Engineer: The target is ribosomal RNA small subunit methyltransferase A from Alphaproteobacteria, or possibly one domain of it: MPEDKNHNNQYKKNLEQSGIHPSKKLGQNFIFDKNILNKITSLINPDACDLVIEIGPGLGGLSEALLNNNVKKILLLEKDRQFTQLLNALKSKYPDQIDIIFEDAINFNFDIENYKNITIISNLPYNVATKILTTLINTHHSTNKLKNMVLMFQKEVAQRITANYGNKHYGRISIISQYLYQCNVEFDLNPAVFYPKPKVDSSIVSFKSLERKSGPDIKVLESITRAAFSQRRKKIRTSLKGIISQTDLAEKLNINVDLRAEQLSVNEYLKISEYLEKLS

The starting design is a 91-residue minibinder: LQEEIIDEALEAIDAAQDFASAFSFSSASDSDSESGSSAEENEEMFEEMLELILAFLDALANDEKLSEEQLQRILRQFERFKEEFQRRAQQ

Predicted starting complex, target first:
């Protein structure tokens, strides 16, 4: 009880001496180390994209690292208007290279006219990271424009995104991500490199578009994976009963109907989804 | 004056970035510099600067009227953060 006041009191005294009210709360974990920021942006080939969109630039540290990596055109997408004056000051240093839009990434239309090869980069708040990822994957499915992404996740989430079938981390997000992207954990970050310090390690995950020439409607794939993984302990012939017969699975698709959801590969889920589209 | 404070905030951020980069390189070969209360003091200094930045930016976003005396105090606080991060980067 009294021990929780030490940091709050020092923090509050410094702010009160400045004569302004505390902000609501931070809301992101900031990276200051320029070597880390540059390592992240080095995953982007600035000659291989038309536009880089940074989601949640905050104080602009990663934004400046993008410019140091010779990125020519950057769109800063920021939900929180409190950063307006700081980000505008950054833009004034680079007026031809930086544009700023204040909008929630979940509501933003990433199909930007006149850009065909877009790279997404973000240090996302972890509570929204998966939701934003799903939005980006769906946009790429419909537009084929989000060719590369460099995103940060909690380490466990990154393991799920990149897991192969048969792995305990393999799930719906693994299949949906790997349908459209080659997904790699590039490196991990210790909590100590963030301010404020998060509770768990983070991972930088790269997403490189597979450039599929054809494939199922992602909504069908999402429906199939939802059904299969809602009954993880059941064999696939049971968990997909009422959606596709075990005869069609075994004879038409050559799928072992005695496997569980986590034992089917991404390609097997794609085969099921494509087959169902052809029947409709 | 508000523009001067934004510029000084950016300079304090840059100094914090230089310190974080120098500290990271130094710590890779010398773990003693991170042990104990020194690492906790560094963490608090970053967080105090962040809170001042965010509080000031929130006041601007809400069109809060700050007196010239309040603005001068905020400017001096950013100057102190910049100087302290620069000093610690040289240790």
């Amino acid at each position: 009880m009294p021990e929780d006041k030490n940091h709050n009191n020092q923090y509050k005294k410094n702010l009160e001496q400045s004569g302004i009210h505390p902000s609501k709360k931070l809301g992101q974990n900031f990276i200051f180390d320029k070597n880390i920021l540059n390592k992240i942006t080095s995953l982007i080939n600035p000659d291989a994209c038309d536009l880089v969109i940074e989601i949640g630039p905050g104080l602009g540290g990663l934004s400046e690292a993008l410019l140091n990596n010779n990125v020519k055109k950057i769109l800063l997408l920021e939900k929180d208007r409190q950063f307006t004056q700081l980000l505008n000051a950054l833009k004034s240093k680079y007026p031809d290279q930086i544009d700023i839009i204040f909008e929630d990434a979940i509501n933003f239309n990433f199909d930007i006219e006149n850009y065909k090869n877009i790279t997404i980069i973000s240090n996302l708040p972890y509570n929204v990271a998966t939701k934003i990822l799903t939005t980006l994957i769906n946009t790429h499915h419909s537009t084929n424009k989000l060719k590369n992404m460099v995103l940060m996740f909690q380490k466990e989430v990154a393991q799920r995104i990149t897991a192969n079938y048969g792995n305990k981390h393999y799930g719906r997000i693994s299949i949906i991500s790997q349908y459209l992207y080659q997904c790699n954990v590039e490196f991990d970050l210790n909590p100590a490199v963030f301010y404020p310090k998060p509770k768990v390690d983070s991972s930088i995950v790269s997403f490189k578009s597979l450039e599929r020439k054809s494939g199922p409607d992602i909504k069908v794939l999402e429906s199939i994976t939802r059904a299969a993984f809602s009954q993880r302990r059941k064999k696939i012939r049971t968990s997909l009963k009422g959606i596709i017969s075990q005869t069609d699975l075994a004879e038409k698709l050559n799928i072992n109907v005695d496997l569980r959801a986590e034992q089917l590969s991404v390609n097997e889920y794609l085969k099921i989804s494509e087959y169902l589209e052809k029947l409709s | 004056l508000q523009e001067e404070i934004i510029d000084e905030a950016l300079e304090a951020i840059d100094a914090a970035q230089d310190f974080a980069s120098a500290f990271s390189f130094s710590s890779a070969s010398d773990s003693d510099s991170e042990s104990g209360s020194s690492a906790e003091e560094n963490e608090e200094m970053f967080e105090e600067m962040l809170e001042l930045i965010l509080a000031f930016l929130d006041a601007l976003a809400n069109d809060e009227k700050l007196s010239e005396e309040q603005l001068q105090r905020i400017l001096r606080q950013f100057e102190r953060f910049k100087e302290e991060f620069q000093r610690r980067a040289q240790q």

Where does it sit?

Analyst: Its three helices cover a surface of target loops and helices, including nonpolar I20, F32, L59 and L86, aromatic Y11 and Y195, and charged D33 and K34. Every structure and binding outcome here is a prediction, and nothing is measured. Each round mutates the reference, meaning the best design so far.

Engineer: What comes of L to H at position 60 with L to S at position 66?

Analyst: The pair is predicted to impair binding severely and is dropped. Binder L60 on helix 2 rests against target Q85, and L66 in the following loop covers target I20. The variant cannot be placed reliably, so its contacts are unknown. Making both leucines polar plausibly costs packing, but their effects can't be separated.

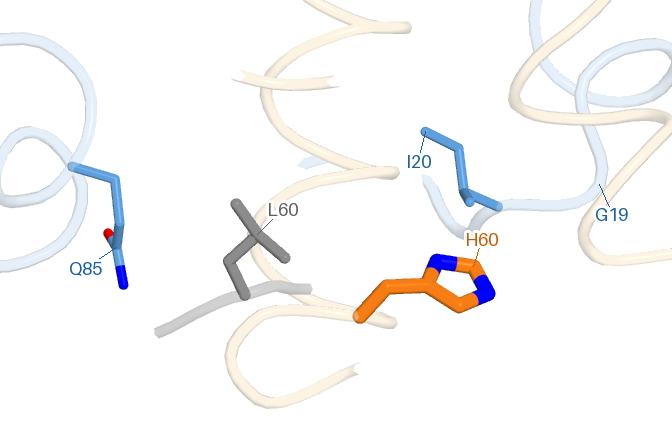
L to H at position 60, overlaid on the reference pose near target G19, I20 and Q85, with the old side chain gray, the new orange and the target blue. Only one of the repeated predictions is pictured each time, with dashes for its possible hydrogen bonds; the description keeps to bonds found in a majority of the models.

Engineer: And F to Y at position 19 with E to R at position 44?

Analyst: This is a better predicted binder and becomes the reference. Binder position 19 has no consistent target contact with either ring. At position 44 on helix 2, arginine touches and hydrogen-bonds to target H7, as glutamate does. Binder I6 gains contact with target Q85, but nothing clearly explains the improvement.

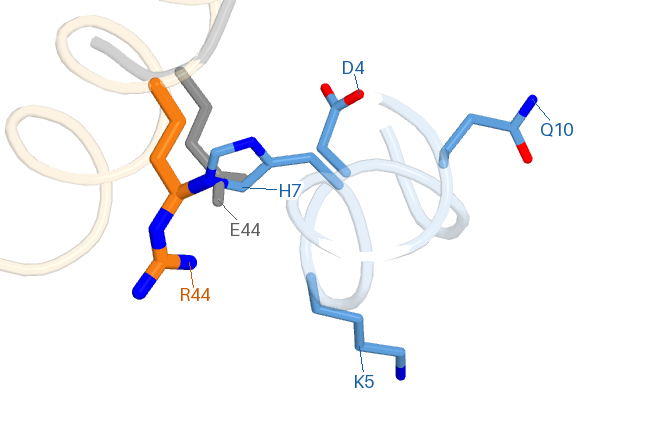
E to R at position 44, with target D4, K5, H7 and Q10.

Engineer: What about A to L at position 20 and R to E at position 88?

Analyst: The modelled interaction gets much weaker, so neither is kept. Binder A20 on helix 1 fits against target F32 and D33, whereas leucine keeps only F32. Binder I6 and A16 lose packing, and I13 shifts from target L59 to F32. Position 88 makes no steady contact either way, so I suspect leucine's bulk displaces helix 1.

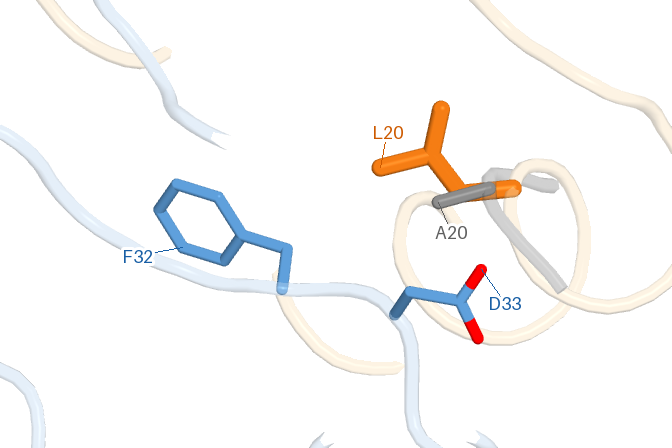
A to L at position 20, beside target F32 and D33.

Engineer: How does D to Y at position 18 fare with F to M at position 46?

Analyst: Together they are computed to be highly unfavorable, and no dependable pose emerges. In the reference, which stays, binder D18 forms a salt bridge with target K34, while F46 lies against target F32 and Y195. Losing either the charge or the aromatic packing could be responsible.

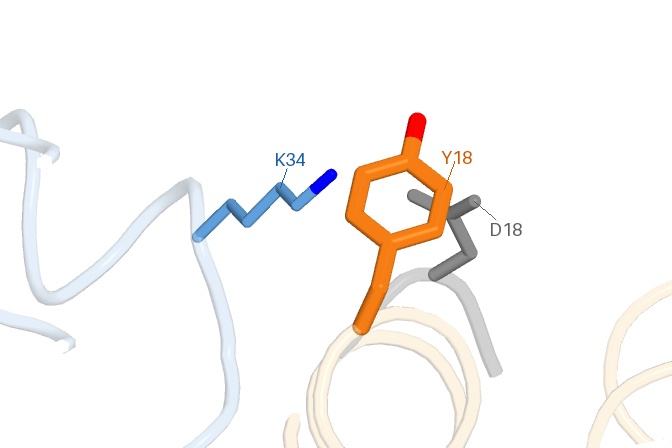
D to Y at position 18, overlaid on the reference pose near target K34.

Engineer: Take A to Y at position 16 with E to L at position 43.

Analyst: That gives a far poorer predicted binder, which is set aside. Binder A16 touches target F32 and binder E43 touches target Y195, but neither replacement holds a steady contact. Despite new hydrogen bonds elsewhere, binder I13 and A20 lose packing. Tyrosine may be too large here, though the leucine could also contribute.

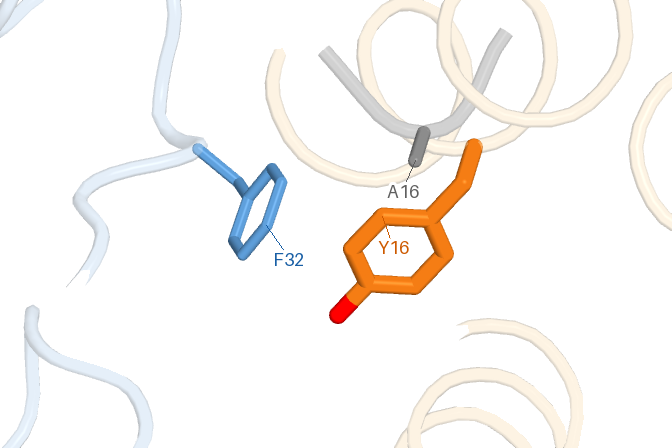
A to Y at position 16, with target F32.

Engineer: What does E to R at position 43 do alone?

Analyst: It is predicted to improve binding and is carried forward. Arginine on helix 2 keeps the contact with target Y195, adds K197, and hydrogen-bonds to the backbone of A192 and F194. Its long side chain can donate to that loop's carbonyls, which glutamate cannot, and this probably explains the gain. Elsewhere, binder D58 meets target S23, while binder E47 loosens from target P196.

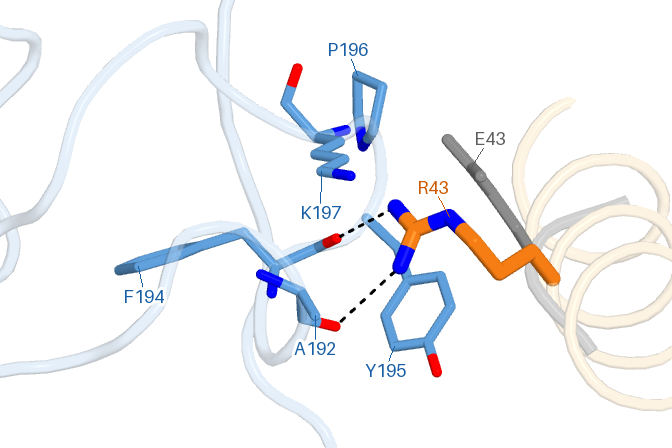
E to R at position 43, with target A192, F194, Y195, P196 and K197.

Engineer: And A to I at position 16 with R to S at position 43?

Analyst: They are predicted to be very damaging, so the reference stands. Binder I16 still touches target F32, but serine, apparently too short, loses all of arginine's contacts. Binder M49 also leaves target F32, and binder D58 leaves target S23. Crowding by isoleucine may share the blame.

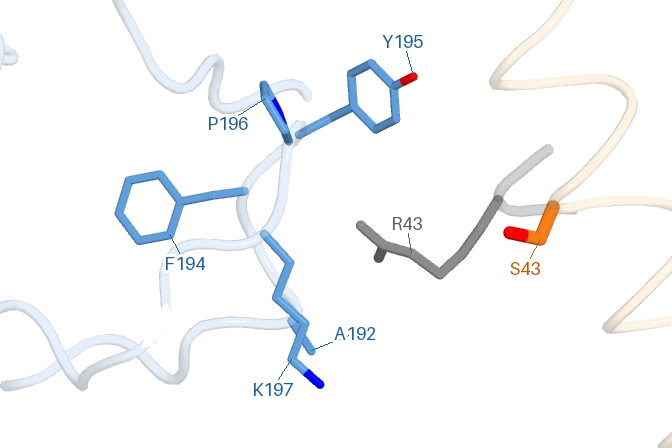
R to S at position 43, with target A192, F194, Y195, P196 and K197.

Engineer: How about M to L at position 45 with E to Q at position 47?

Analyst: Predicted binding is about unchanged, and neither is adopted. Binder position 45 gives up target Y11, while position 47, previously just grazing target Y195 to K197, now touches and hydrogen-bonds to Y11. Binder Q77 gains a bond to target S18, and binder A16 loses target F32. The gains and losses may cancel.

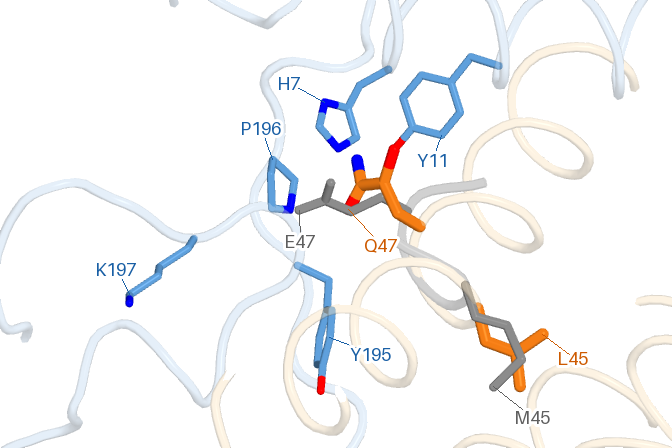
E to Q at position 47 and M to L at position 45, with target H7, Y11 and Y195 to K197.

Engineer: What follows from M to H at position 49 and L to A at position 54?

Analyst: The modelled interaction becomes far weaker, and both are discarded. On helix 2, binder M49 meets target F32, and binder L54 sits against target L26 and F83. The variant has no trustworthy placement. A more polar histidine and a shorter alanine would both seem ill suited to this nonpolar surface.

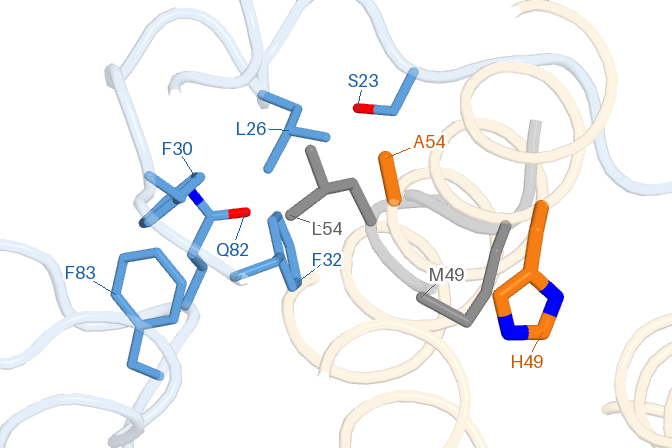
L to A at position 54 and M to H at position 49, with target L26, F30, F32 and F83.

Engineer: And S to D at position 21?

Analyst: This mutation is computed to be strongly unfavorable and isn't kept. Binder S21 on helix 1 hydrogen-bonds to target D33 and the backbone of K34. Aspartate bonds to target N35 instead and puts its negative charge near D33, so repulsion is a likely cause. The salt bridge from binder D14 to target K34 also disappears.

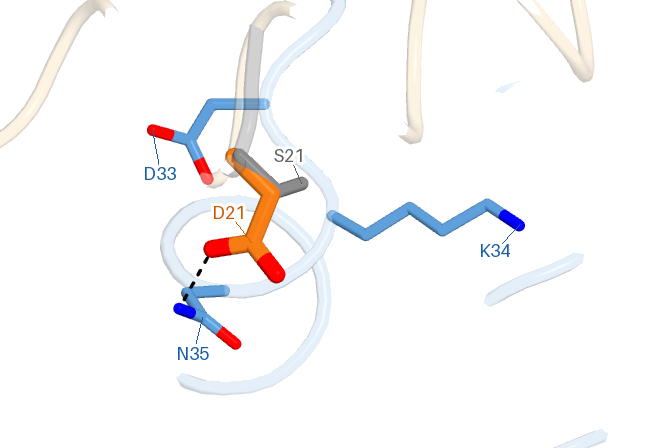
S to D at position 21, with target D33, K34 and N35.

Engineer: What happens with R to L at position 80?

Analyst: It is predicted to be tolerated, without a gain, so arginine stays. Binder R80 on helix 3 only brushes target N14. Leucine lies against target Y11 and hydrogen-bonds to it through its own backbone, yet these added contacts bring no evident benefit.

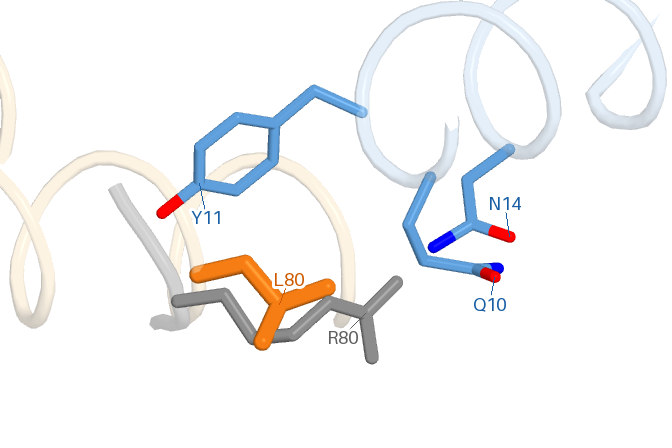
R to L at position 80, with target Q10, Y11 and N14.

Engineer: And L to F at position 10?

Analyst: The modelled interaction holds about level, leaving the reference as it is. Binder L10 on helix 1 contacts target L86 and A89, and phenylalanine keeps both while reaching L90. This nonpolar patch seems to accept either hydrophobic side chain.

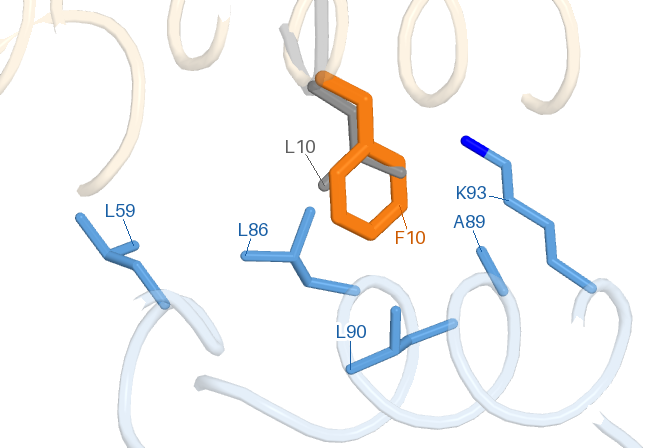
L to F at position 10, with target L86, A89 and L90.

Engineer: How does A to E at position 61 do?

Analyst: It is computed to be roughly neutral and isn't carried forward. Binder A61 on helix 2 touches target Q82. Glutamate retains that and also rests against target R81, though no salt bridge appears despite the opposite charges.

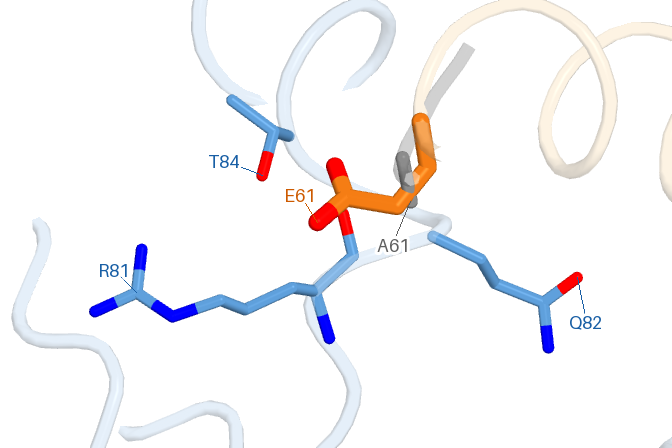
A to E at position 61, with target R81, Q82 and T84.

Engineer: What about I to V at position 13?

Analyst: Valine makes a poorer predicted binder, so isoleucine remains. Binder I13 on helix 1 reaches target L59, whereas valine, one carbon smaller, merely skims target F32. Binder D58 also loses target S23 as binder E47 regains target P196. Isoleucine's extra reach probably matters.

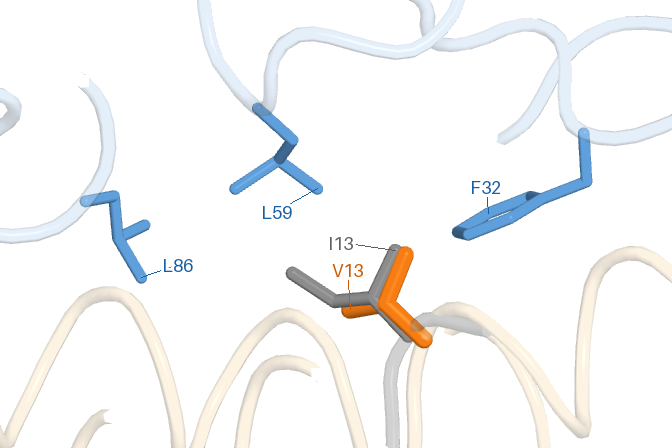
I to V at position 13, with target F32, L59 and L86.

Engineer: And D to R at position 14?

Analyst: The reversal is predicted to be advantageous and joins the reference. This helix 1 position trades a salt bridge with target K34 for one with target E64, while binder D18 still pairs with K34. Engaging both target charges may outweigh arginine's closeness to positive target K93.

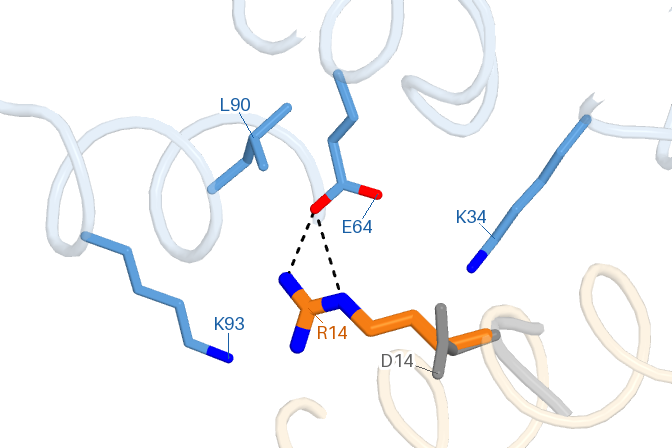
D to R at position 14, with target K34, E64, L90 and K93.

Engineer: What of Q to N at position 17 with A to G at position 20?

Analyst: Predicted binding stays much the same, and so the reference is retained. Binder N17 keeps glutamine's contacts with target F32 and K34 and adds a backbone-to-backbone hydrogen bond with K34. Glycine hardly reaches target F32 and D33, which alanine covers, and binder S21 loses its bond to target K34. These shifts may offset each other.

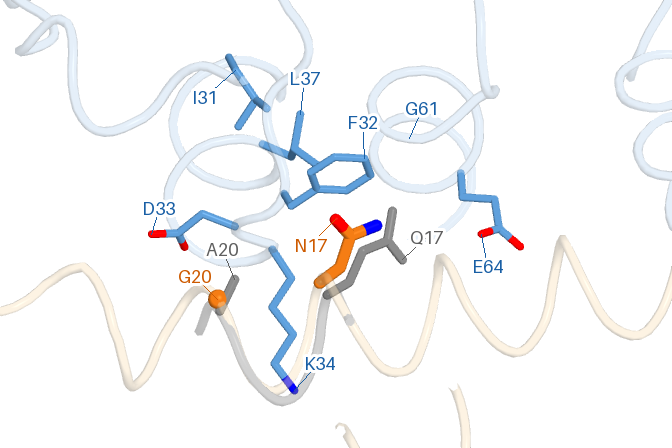
Q to N at position 17 and A to G at position 20, with target F32, D33 and K34.

Engineer: And A to E at position 61 on the current reference?

Analyst: Here it is predicted to impair binding greatly and is rejected. Glutamate touches target R81 but loses alanine's contact with target Q82. The background differs from the earlier attempt only by binder R14, and the contacts don't adequately explain so large a difference.

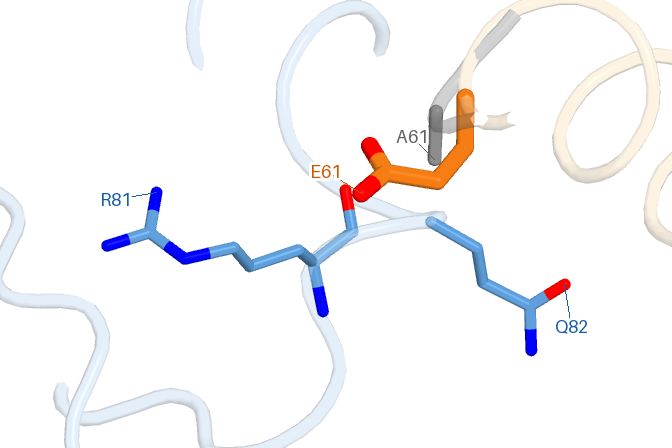
A to E at position 61, with target R81 and Q82.

Engineer: Which design comes out best overall?

Analyst: The one carrying Y19, R44, R43 and R14, a far better predicted binder than the start, with a confidently modelled interface: LQEEIIDEALEAIRAAQDYASAFSFSSASDSDSESGSSAEENRRMFEEMLELILAFLDALANDEKLSEEQLQRILRQFERFKEEFQRRAQQ

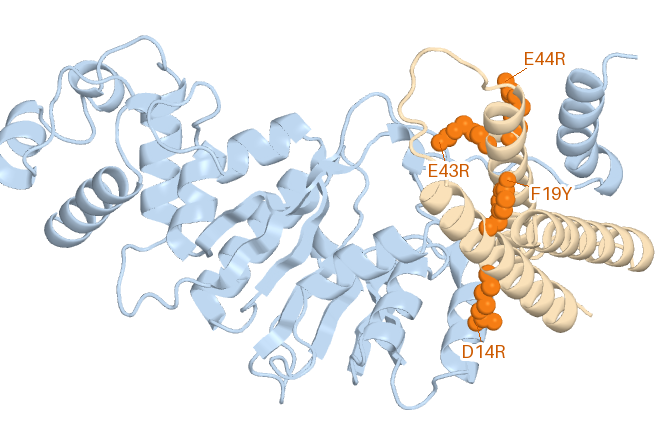
The final complex, with the target pale blue, the binder pale orange and the mutated side chains as orange spheres.

Engineer: So what does this target want from a binder?

Analyst: The predictions favor a nonpolar center, with binder F46, M49 and L50 around target F32, binder L54 against target L26, F30 and F83, and binder I13 reaching target L59. Leucine or phenylalanine suits position 10 beside target L86, while binder L66 and I74 cover target I20. Small residues appear preferable at binder positions 16 and 20, though that evidence comes from paired mutations.

Around this center, they favor arginine at 43 for the backbone of target A192 and F194, arginine at 14 for target E64, and serine at 21 beside target D33, with binder D18 retained for target K34. Binder Y19 and R44 earn credit only as a pair.

They argue against an acid at 21, a shorter side chain at 13, and probably polar or truncated replacements for the packing residues. Alanine is the safer choice at 61, where glutamate is predicted to be tolerated in one background and very damaging in another.